# Nanobody variants against a Bacillus phage tail assembly chaperone

The target was a phage tail assembly chaperone from Bacillus, or possibly one domain of it.

Target sequence: MAVIKIDLERPVQQFELGGKVFEVGYDDESLKKYEKVYLKMKNAYEKYEKLGLSATEKQMQESENKMRDLVTELIELYFGKGSFEHVYEASGKSILNVQKVATFVIKTLNEKGAADLKDKANHYLKK

Starting nanobody sequence: EVQLLESGGGEVQPGGSLRLSCAASRFTIGIDRMSWYRQAPGKQREWVSVITRYGLTGHAESVKGRFTISRDNAKNTLYLQMSSLRAEDTAVYYCAKHQEFNPFLNDDDSAYWGQGTLVTVKP

Predicted complex (target, then binder):
């Protein structure tokens, strides 16, 4: 009786930031968790855009705090609980740079997902 | 090469319903993130709804509970079911395919767009 072993790479991507290596999963469950946070961020951004010039300082501060909390949640979902402080320090204590780090992870994972789906669908779509 | 074609717009009374369709070609709609946007005369284009490849949906606060995004992978078509329509929903509605979902930025510039379909809700 012949047993054929199928070895597959684990669905993780390594990133190095500030001298530390992080593993970010792109299994289906992980990707779904990320997308839930992305949707919360999309809603927060939409509310921020609609504040306009009539917004109070309190409304603006609450919106900014919400976005900072979601960025922190996303970073720790990617890189592990407690990772935000390291990422913040490695980013030069700049929340804009932390957002660039998150954007880089988003783009990297999208490219892996697009490549996988393109391979699975290419015979149907390229006809 | 991505092609998106919206349809289903028209005139409707307040409280009425419409179903918008967006037919896609040159890609499989169920693989990518798809959105609806709208633009009222003299206003900036605004996000309305999104569906992710895993079927998660999000809606702008102004349309939550009234609009529902969905897709039919067999027909390669995206839908927006609109109900309880109001005058402020009058706009040209666009479907979009995102090349990248970036929650930090407005992603209008990174998407493929259809030509739009006009929805008019009478006063």

Every structure and effect described here was computed, and none was measured.

## The CDR3 tip

F104L, in the nanobody's CDR3 (numbered sequentially along the chain), was predicted to diminish binding. The original phenylalanine lay against target M41, V71, Q99 and A102, a largely nonpolar patch formed by helices. The leucine variant could not be placed reliably on the target, but a smaller side chain may have filled this patch less well. The starting design remained the incumbent, the best design so far.

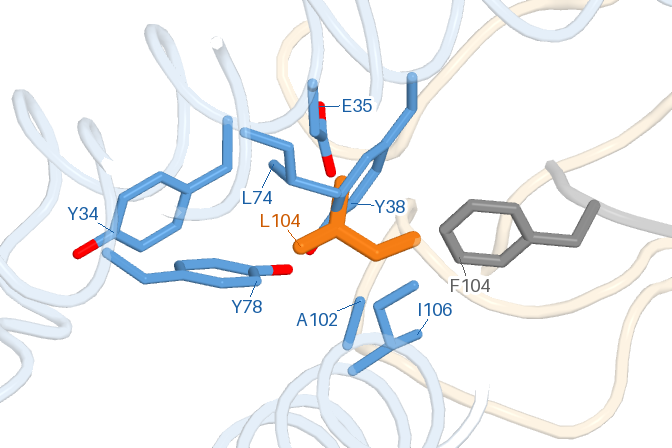
F104L laid onto the earlier design's pose near target Y38, L74, A102 and I106, with the old side chain in gray, the new one in orange and target residues in blue. In every panel, a dashed line is a polar contact in that particular model; the text goes by what most predictions agree on, which may be fewer bonds.

With F104Y, computed binding also went down. Tyrosine keeps the ring and adds a hydroxyl, which could be costly to bury beside target M41 and V71. No dependable pose was available to check that inference.

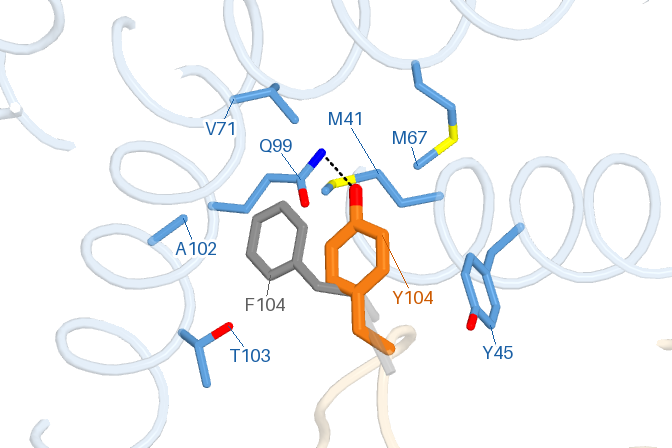
F104Y shown with target M41, V71, Q99 and A102.

F104W was expected to hurt as well, and its placement was again uncertain. The larger indole may have exceeded the available space. Together, the three substitutions suggested a site matched to the size and nonpolar ring of phenylalanine, and F104 was retained.

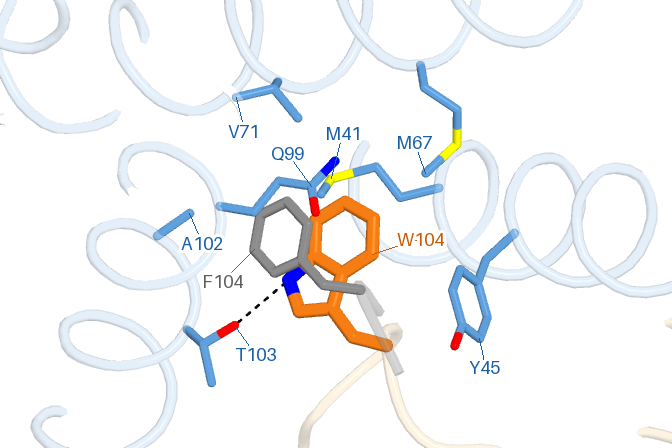
F104W among target M41, Y45, V71 and A102.

At the next CDR3 position, L105I was predicted to be tolerated, with no clear gain. Neither leucine nor isoleucine held a persistent contact with the target, which probably explains why the branching of the side chain mattered little. The mutation was not carried forward.

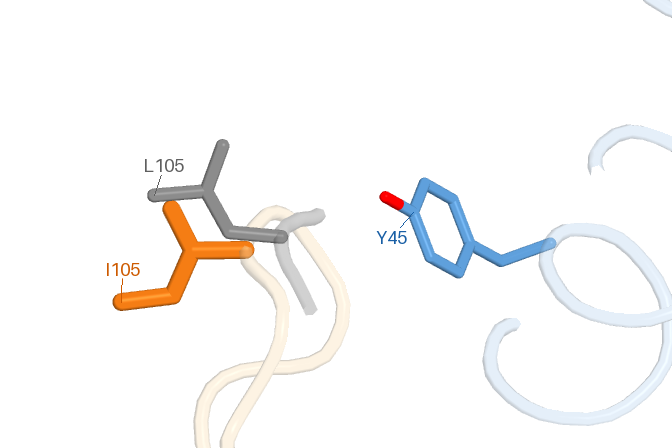
L105I shown with target Y45.

## CDR2 and the facing helix

The CDR2 mutation L56G was predicted to impair binding. Leucine had rested on target K32, E35, K36 and L39, along one face of a helix where even the charged residues offer nonpolar carbon chains. The variant gave no trustworthy pose, but glycine presumably gave up this packing and may also have loosened the loop. L56 was kept.

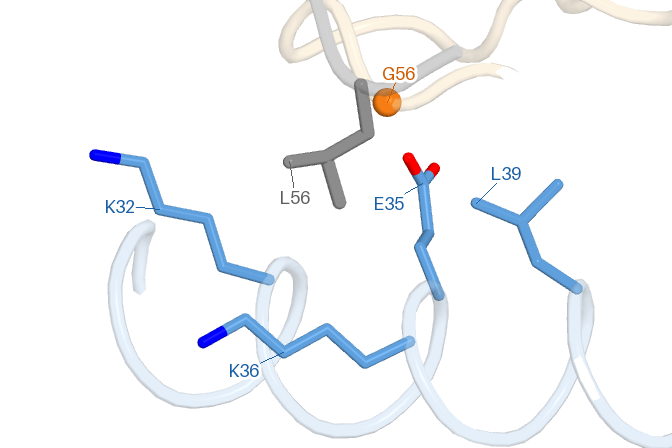
L56G beside target K32, E35, K36 and L39.

Computed binding fell sharply with G58V. This CDR2 glycine had only grazed target L39, and the valine variant had no well-defined position on the target. The added bulk may have crowded the helix, or the backbone may have needed glycine's flexibility. The incumbent was unchanged.

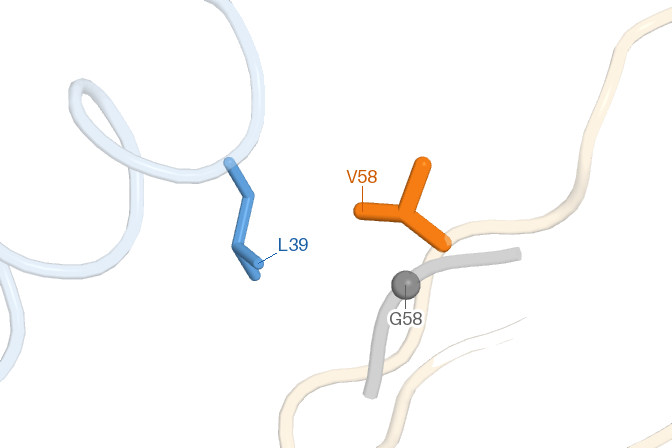
G58V shown with target L39.

R53S, also in CDR2, left predicted binding about the same. Arginine had made marginal contact with target E35 and L117, and serine kept only the light touch on E35. Elsewhere, binder E61, N102 and F104 gained packing against target K47, I106 and L74, respectively. These additions brought no net advantage, and R53 stayed.

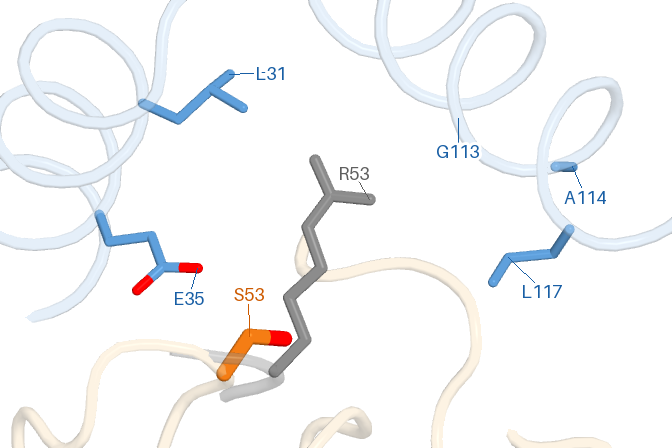
R53S near target L31, E35 and L117.

## The CDR3 flanks and CDR1

N106P was predicted to be neutral. The CDR3 asparagine had only brushed target E49, and proline made no lasting contact. The loop apparently accepted a more restricted backbone here without benefiting from it, and the mutation was not adopted.

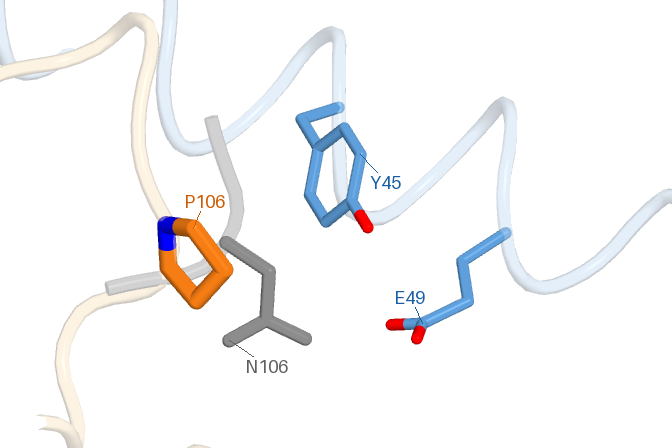
N106P shown with target Y45 and E49.

H98L, at the base of CDR3, was predicted to boost binding. Neither side chain consistently touched the target, so the contacts did not explain the gain. Leucine may have packed better within the nanobody and helped support the loop. This variant became the incumbent.

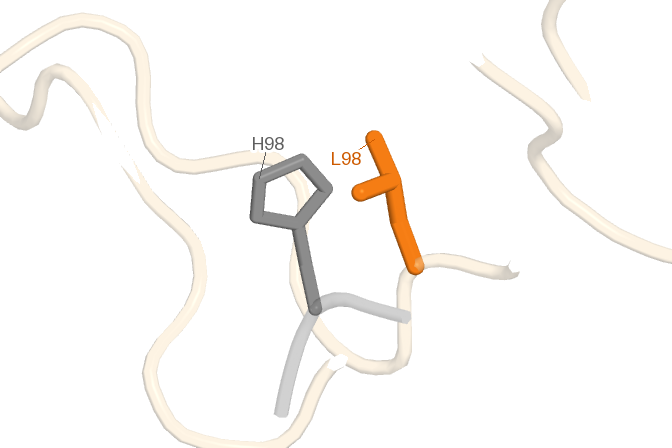
H98L, with no target residue close enough to be drawn.

Computed binding went up with R33F in CDR1. Arginine had formed a salt bridge with target E35 and a hydrogen bond to target N110, whereas phenylalanine simply packed against E35. The salt bridge from binder E100 to target K107 also disappeared, as did the contact of binder F104 with target I106. The gain despite these losses suggested that a ring against the carbon chain of E35 suited the site better than a charge pair, whose attraction can be offset by the cost of shedding water. R33F joined H98L in the incumbent.

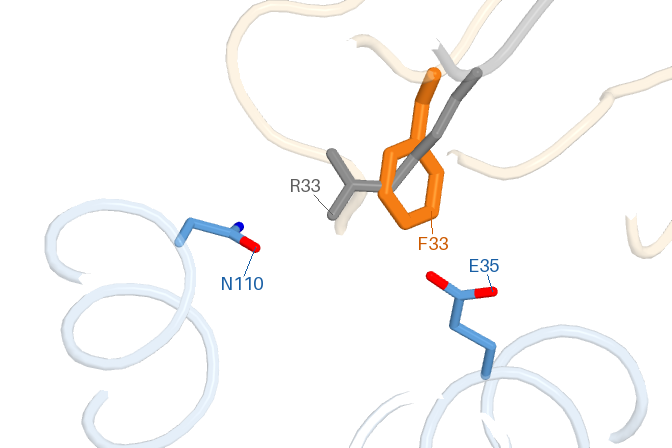
R33F beside target E35 and N110.

The CDR3 mutation F101P was predicted to be advantageous. Phenylalanine had lain against target Y38 and K42, and proline kept only the Y38 contact. Meanwhile, binder F33 gained packing on target Y38, and binder R53 and Y54 gained backbone hydrogen bonds to target E35. Binder P103 lost its contact with target I106, and binder L105 lost a backbone hydrogen bond to target K42. The compact, rigid proline may have let CDR1 and CDR2 settle more closely on the helix. F101P was carried forward with H98L and R33F.

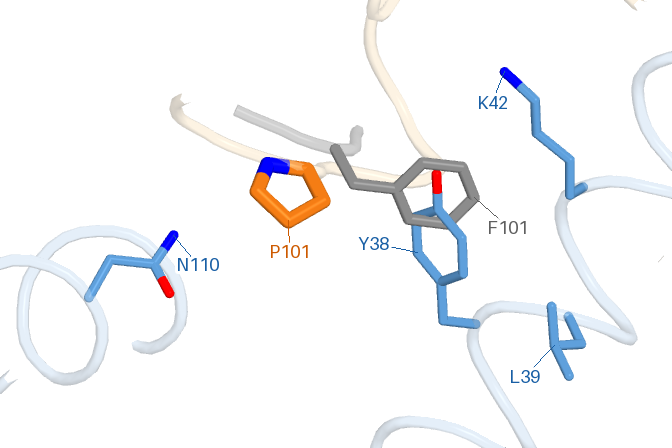
F101P near target Y38, L39, K42 and N110.

## CDR2 around target E35 and L39

V50A was predicted to be strongly damaging. Valine, at the start of CDR2, had made only glancing contact with target Y38 and L39, and the alanine variant yielded no reliable complex. Such light contacts hardly accounted for so large an effect. Valine may instead have supported the surrounding binder side chains, and it was retained.

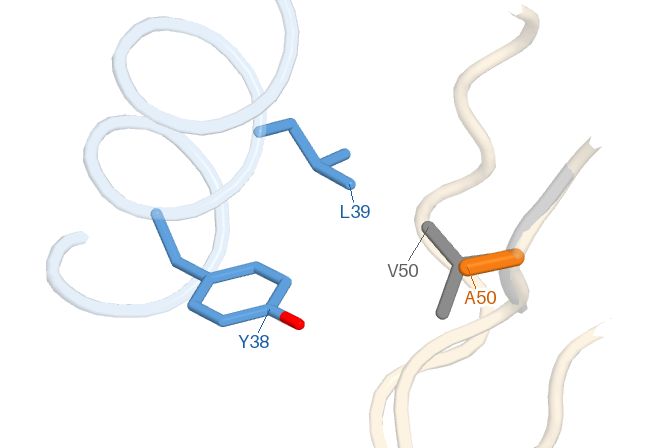
V50A laid onto the earlier design's pose, with target Y38 and L39.

L56I was expected to hurt binding severely. In the incumbent, leucine packed against target E35, K36 and L39, while the variant's binding geometry was unresolved. Isoleucine has the same size and similar hydrophobicity but branches closer to the backbone. Taken with L56G, this suggested that the site depended on leucine's particular shape, and L56 stayed in place.

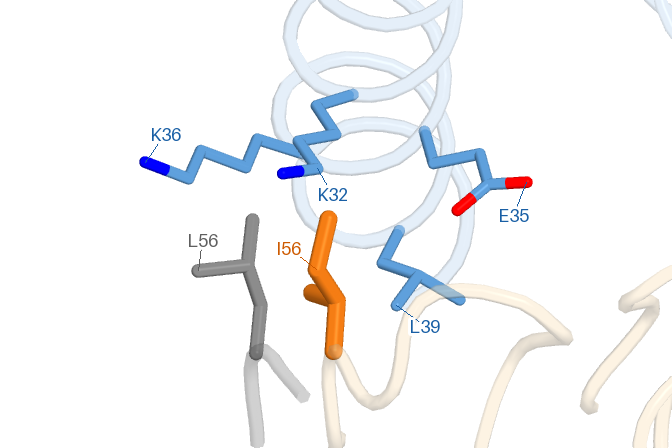
L56I beside target K32, E35, K36 and L39.

Computed binding held roughly steady with Y54S. The CDR2 tyrosine had covered target D28, L31, K32 and E35 and formed a hydrogen bond to D28. Serine gave these up, kept the backbone hydrogen bond to target E35 and added one from its side chain, while binder R53 lost its backbone bond to that glutamate. The new polar contact may have compensated for the missing ring. The incumbent kept Y54.

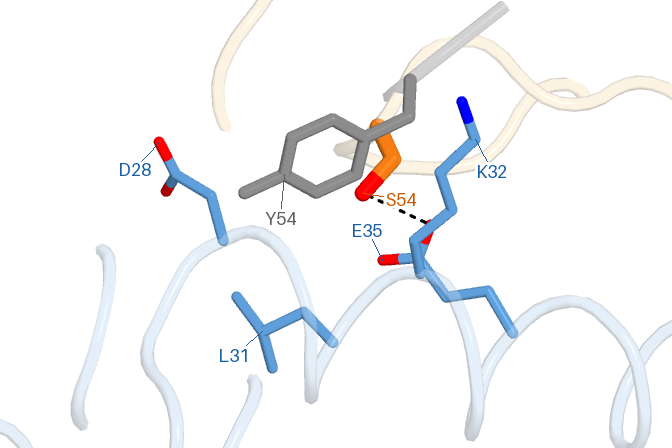
Y54S shown with target D28, L31, K32 and E35.

## Across the CDR loops

N102I, in CDR3, was predicted to diminish binding. Asparagine had formed a hydrogen bond to target T103. Isoleucine instead lay against target L31, I106 and L109, with a backbone hydrogen bond to target N110. Binder P101, L105 and N106 gained contacts with target N110, M41 and Y45, respectively. However, binder P101 left target Y38, binder P103 left target M41, and binder R53 lost its backbone bond to target E35. The hydrophobic side chain appeared to draw the loop into a less favorable arrangement, and the mutation was set aside.

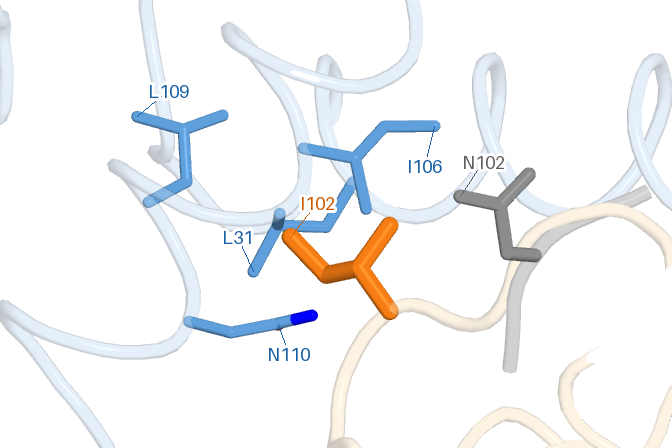
N102I with the old binder laid onto the new pose, near target L31, I106, L109 and N110.

The CDR1 mutation R26G made no appreciable difference to predicted binding. Neither residue maintained contact with the target, consistent with a position outside the working interface. The incumbent stood.

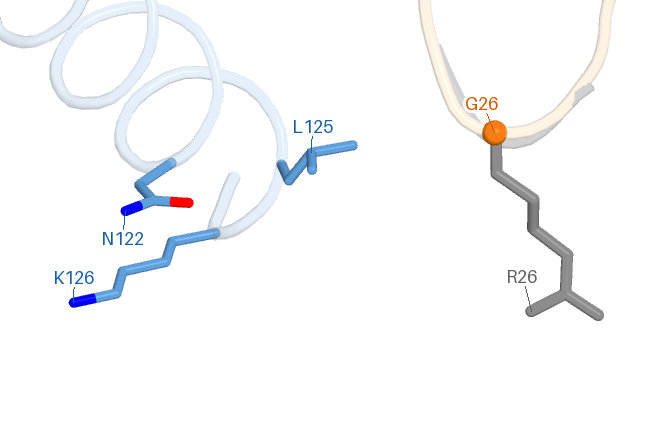
R26G shown with target N122, L125 and K126.

With Y54W in CDR2, computed binding went down steeply. Tryptophan preserved the packing on target D28, L31, K32 and E35 and the backbone bond to E35, but lost the hydrogen bond to D28. That loss alone was an unlikely cause, since serine had also lacked the bond and was tolerated. The contacts therefore left the drop largely unexplained, although the bulky indole may have fitted poorly while offering no replacement polar contact. Y54 was retained.

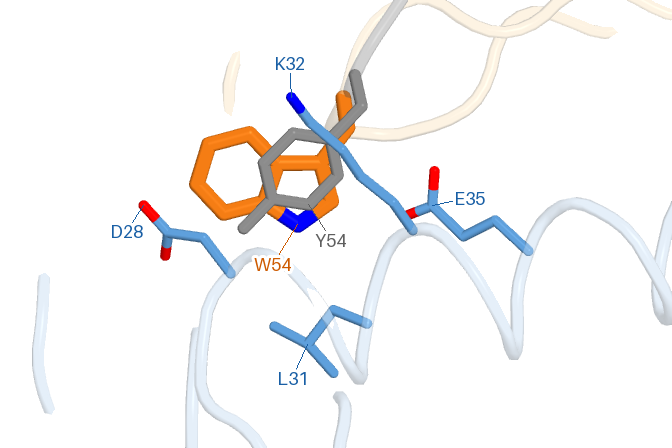
Y54W beside target D28, L31, K32 and E35.

T57F was predicted to impair binding greatly. The CDR2 threonine had only skimmed target L39, and the variant could not be positioned with confidence. A large ring between binder L56 and G58 may have disturbed a segment already sensitive to shape. The mutation was not kept.

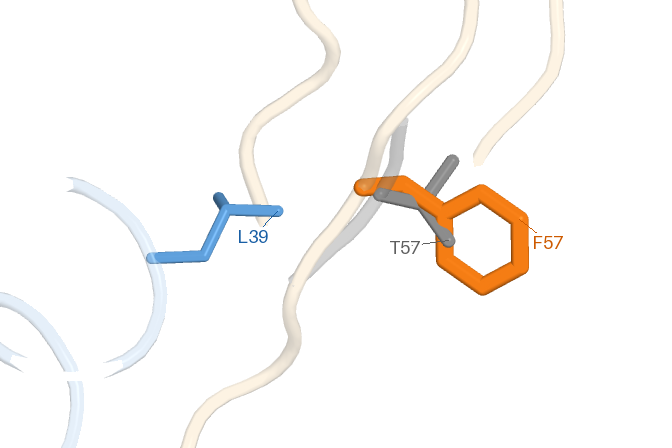
T57F laid onto the earlier design's pose, with target L39.

## The whole interface

The best design overall combined H98L, R33F and F101P. It was predicted to bind far better than the starting nanobody, although its interface was modelled with only moderate confidence.

Final nanobody sequence: EVQLLESGGGEVQPGGSLRLSCAASRFTIGIDFMSWYRQAPGKQREWVSVITRYGLTGHAESVKGRFTISRDNAKNTLYLQMSSLRAEDTAVYYCAKLQEPNPFLNDDDSAYWGQGTLVTVKP

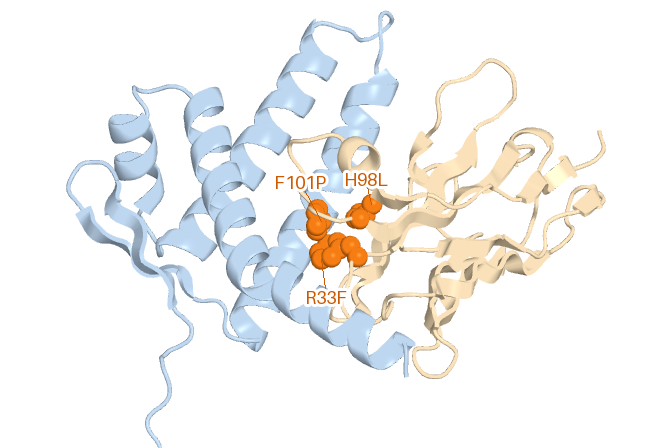
The whole final complex, with the target in pale blue, the binder in pale orange and the side chains that differ from the start as orange spheres.

The predictions favored a binder that fitted closely along the target's helical surface from D28 to K50 and reached the nonpolar patch beside it. In CDR3, F104 occupied that patch, formed by target M41, V71, L74, Q99 and A102, and was preferred to leucine, tyrosine and tryptophan. Prolines at binder positions 101 and 103 lay against target Y38, and asparagine at 102, bonded to target T103, fared better than isoleucine. Leucine was preferred to histidine at binder position 98, without steady target contact.

Around target E35, the predictions favored phenylalanine over arginine at binder position 33, with hydrogen bonds supplied by binder T52 and the backbone at 53 and 54. Binder position 56 called for leucine, while 54 accepted either tyrosine or serine. Binder D107 and framework E46 formed salt bridges with target K42 and K50, respectively, and framework W47 lay against target K42 and E46, but their contributions were not tested.

The changes to avoid, according to these predictions, were added bulk at binder positions 54, 57 and 58, a smaller side chain at 50, and even conservative replacement of L56 or F104. Overall, the modelled target seemed to reward side chains of closely matching shape more than additional contacts or charge pairs.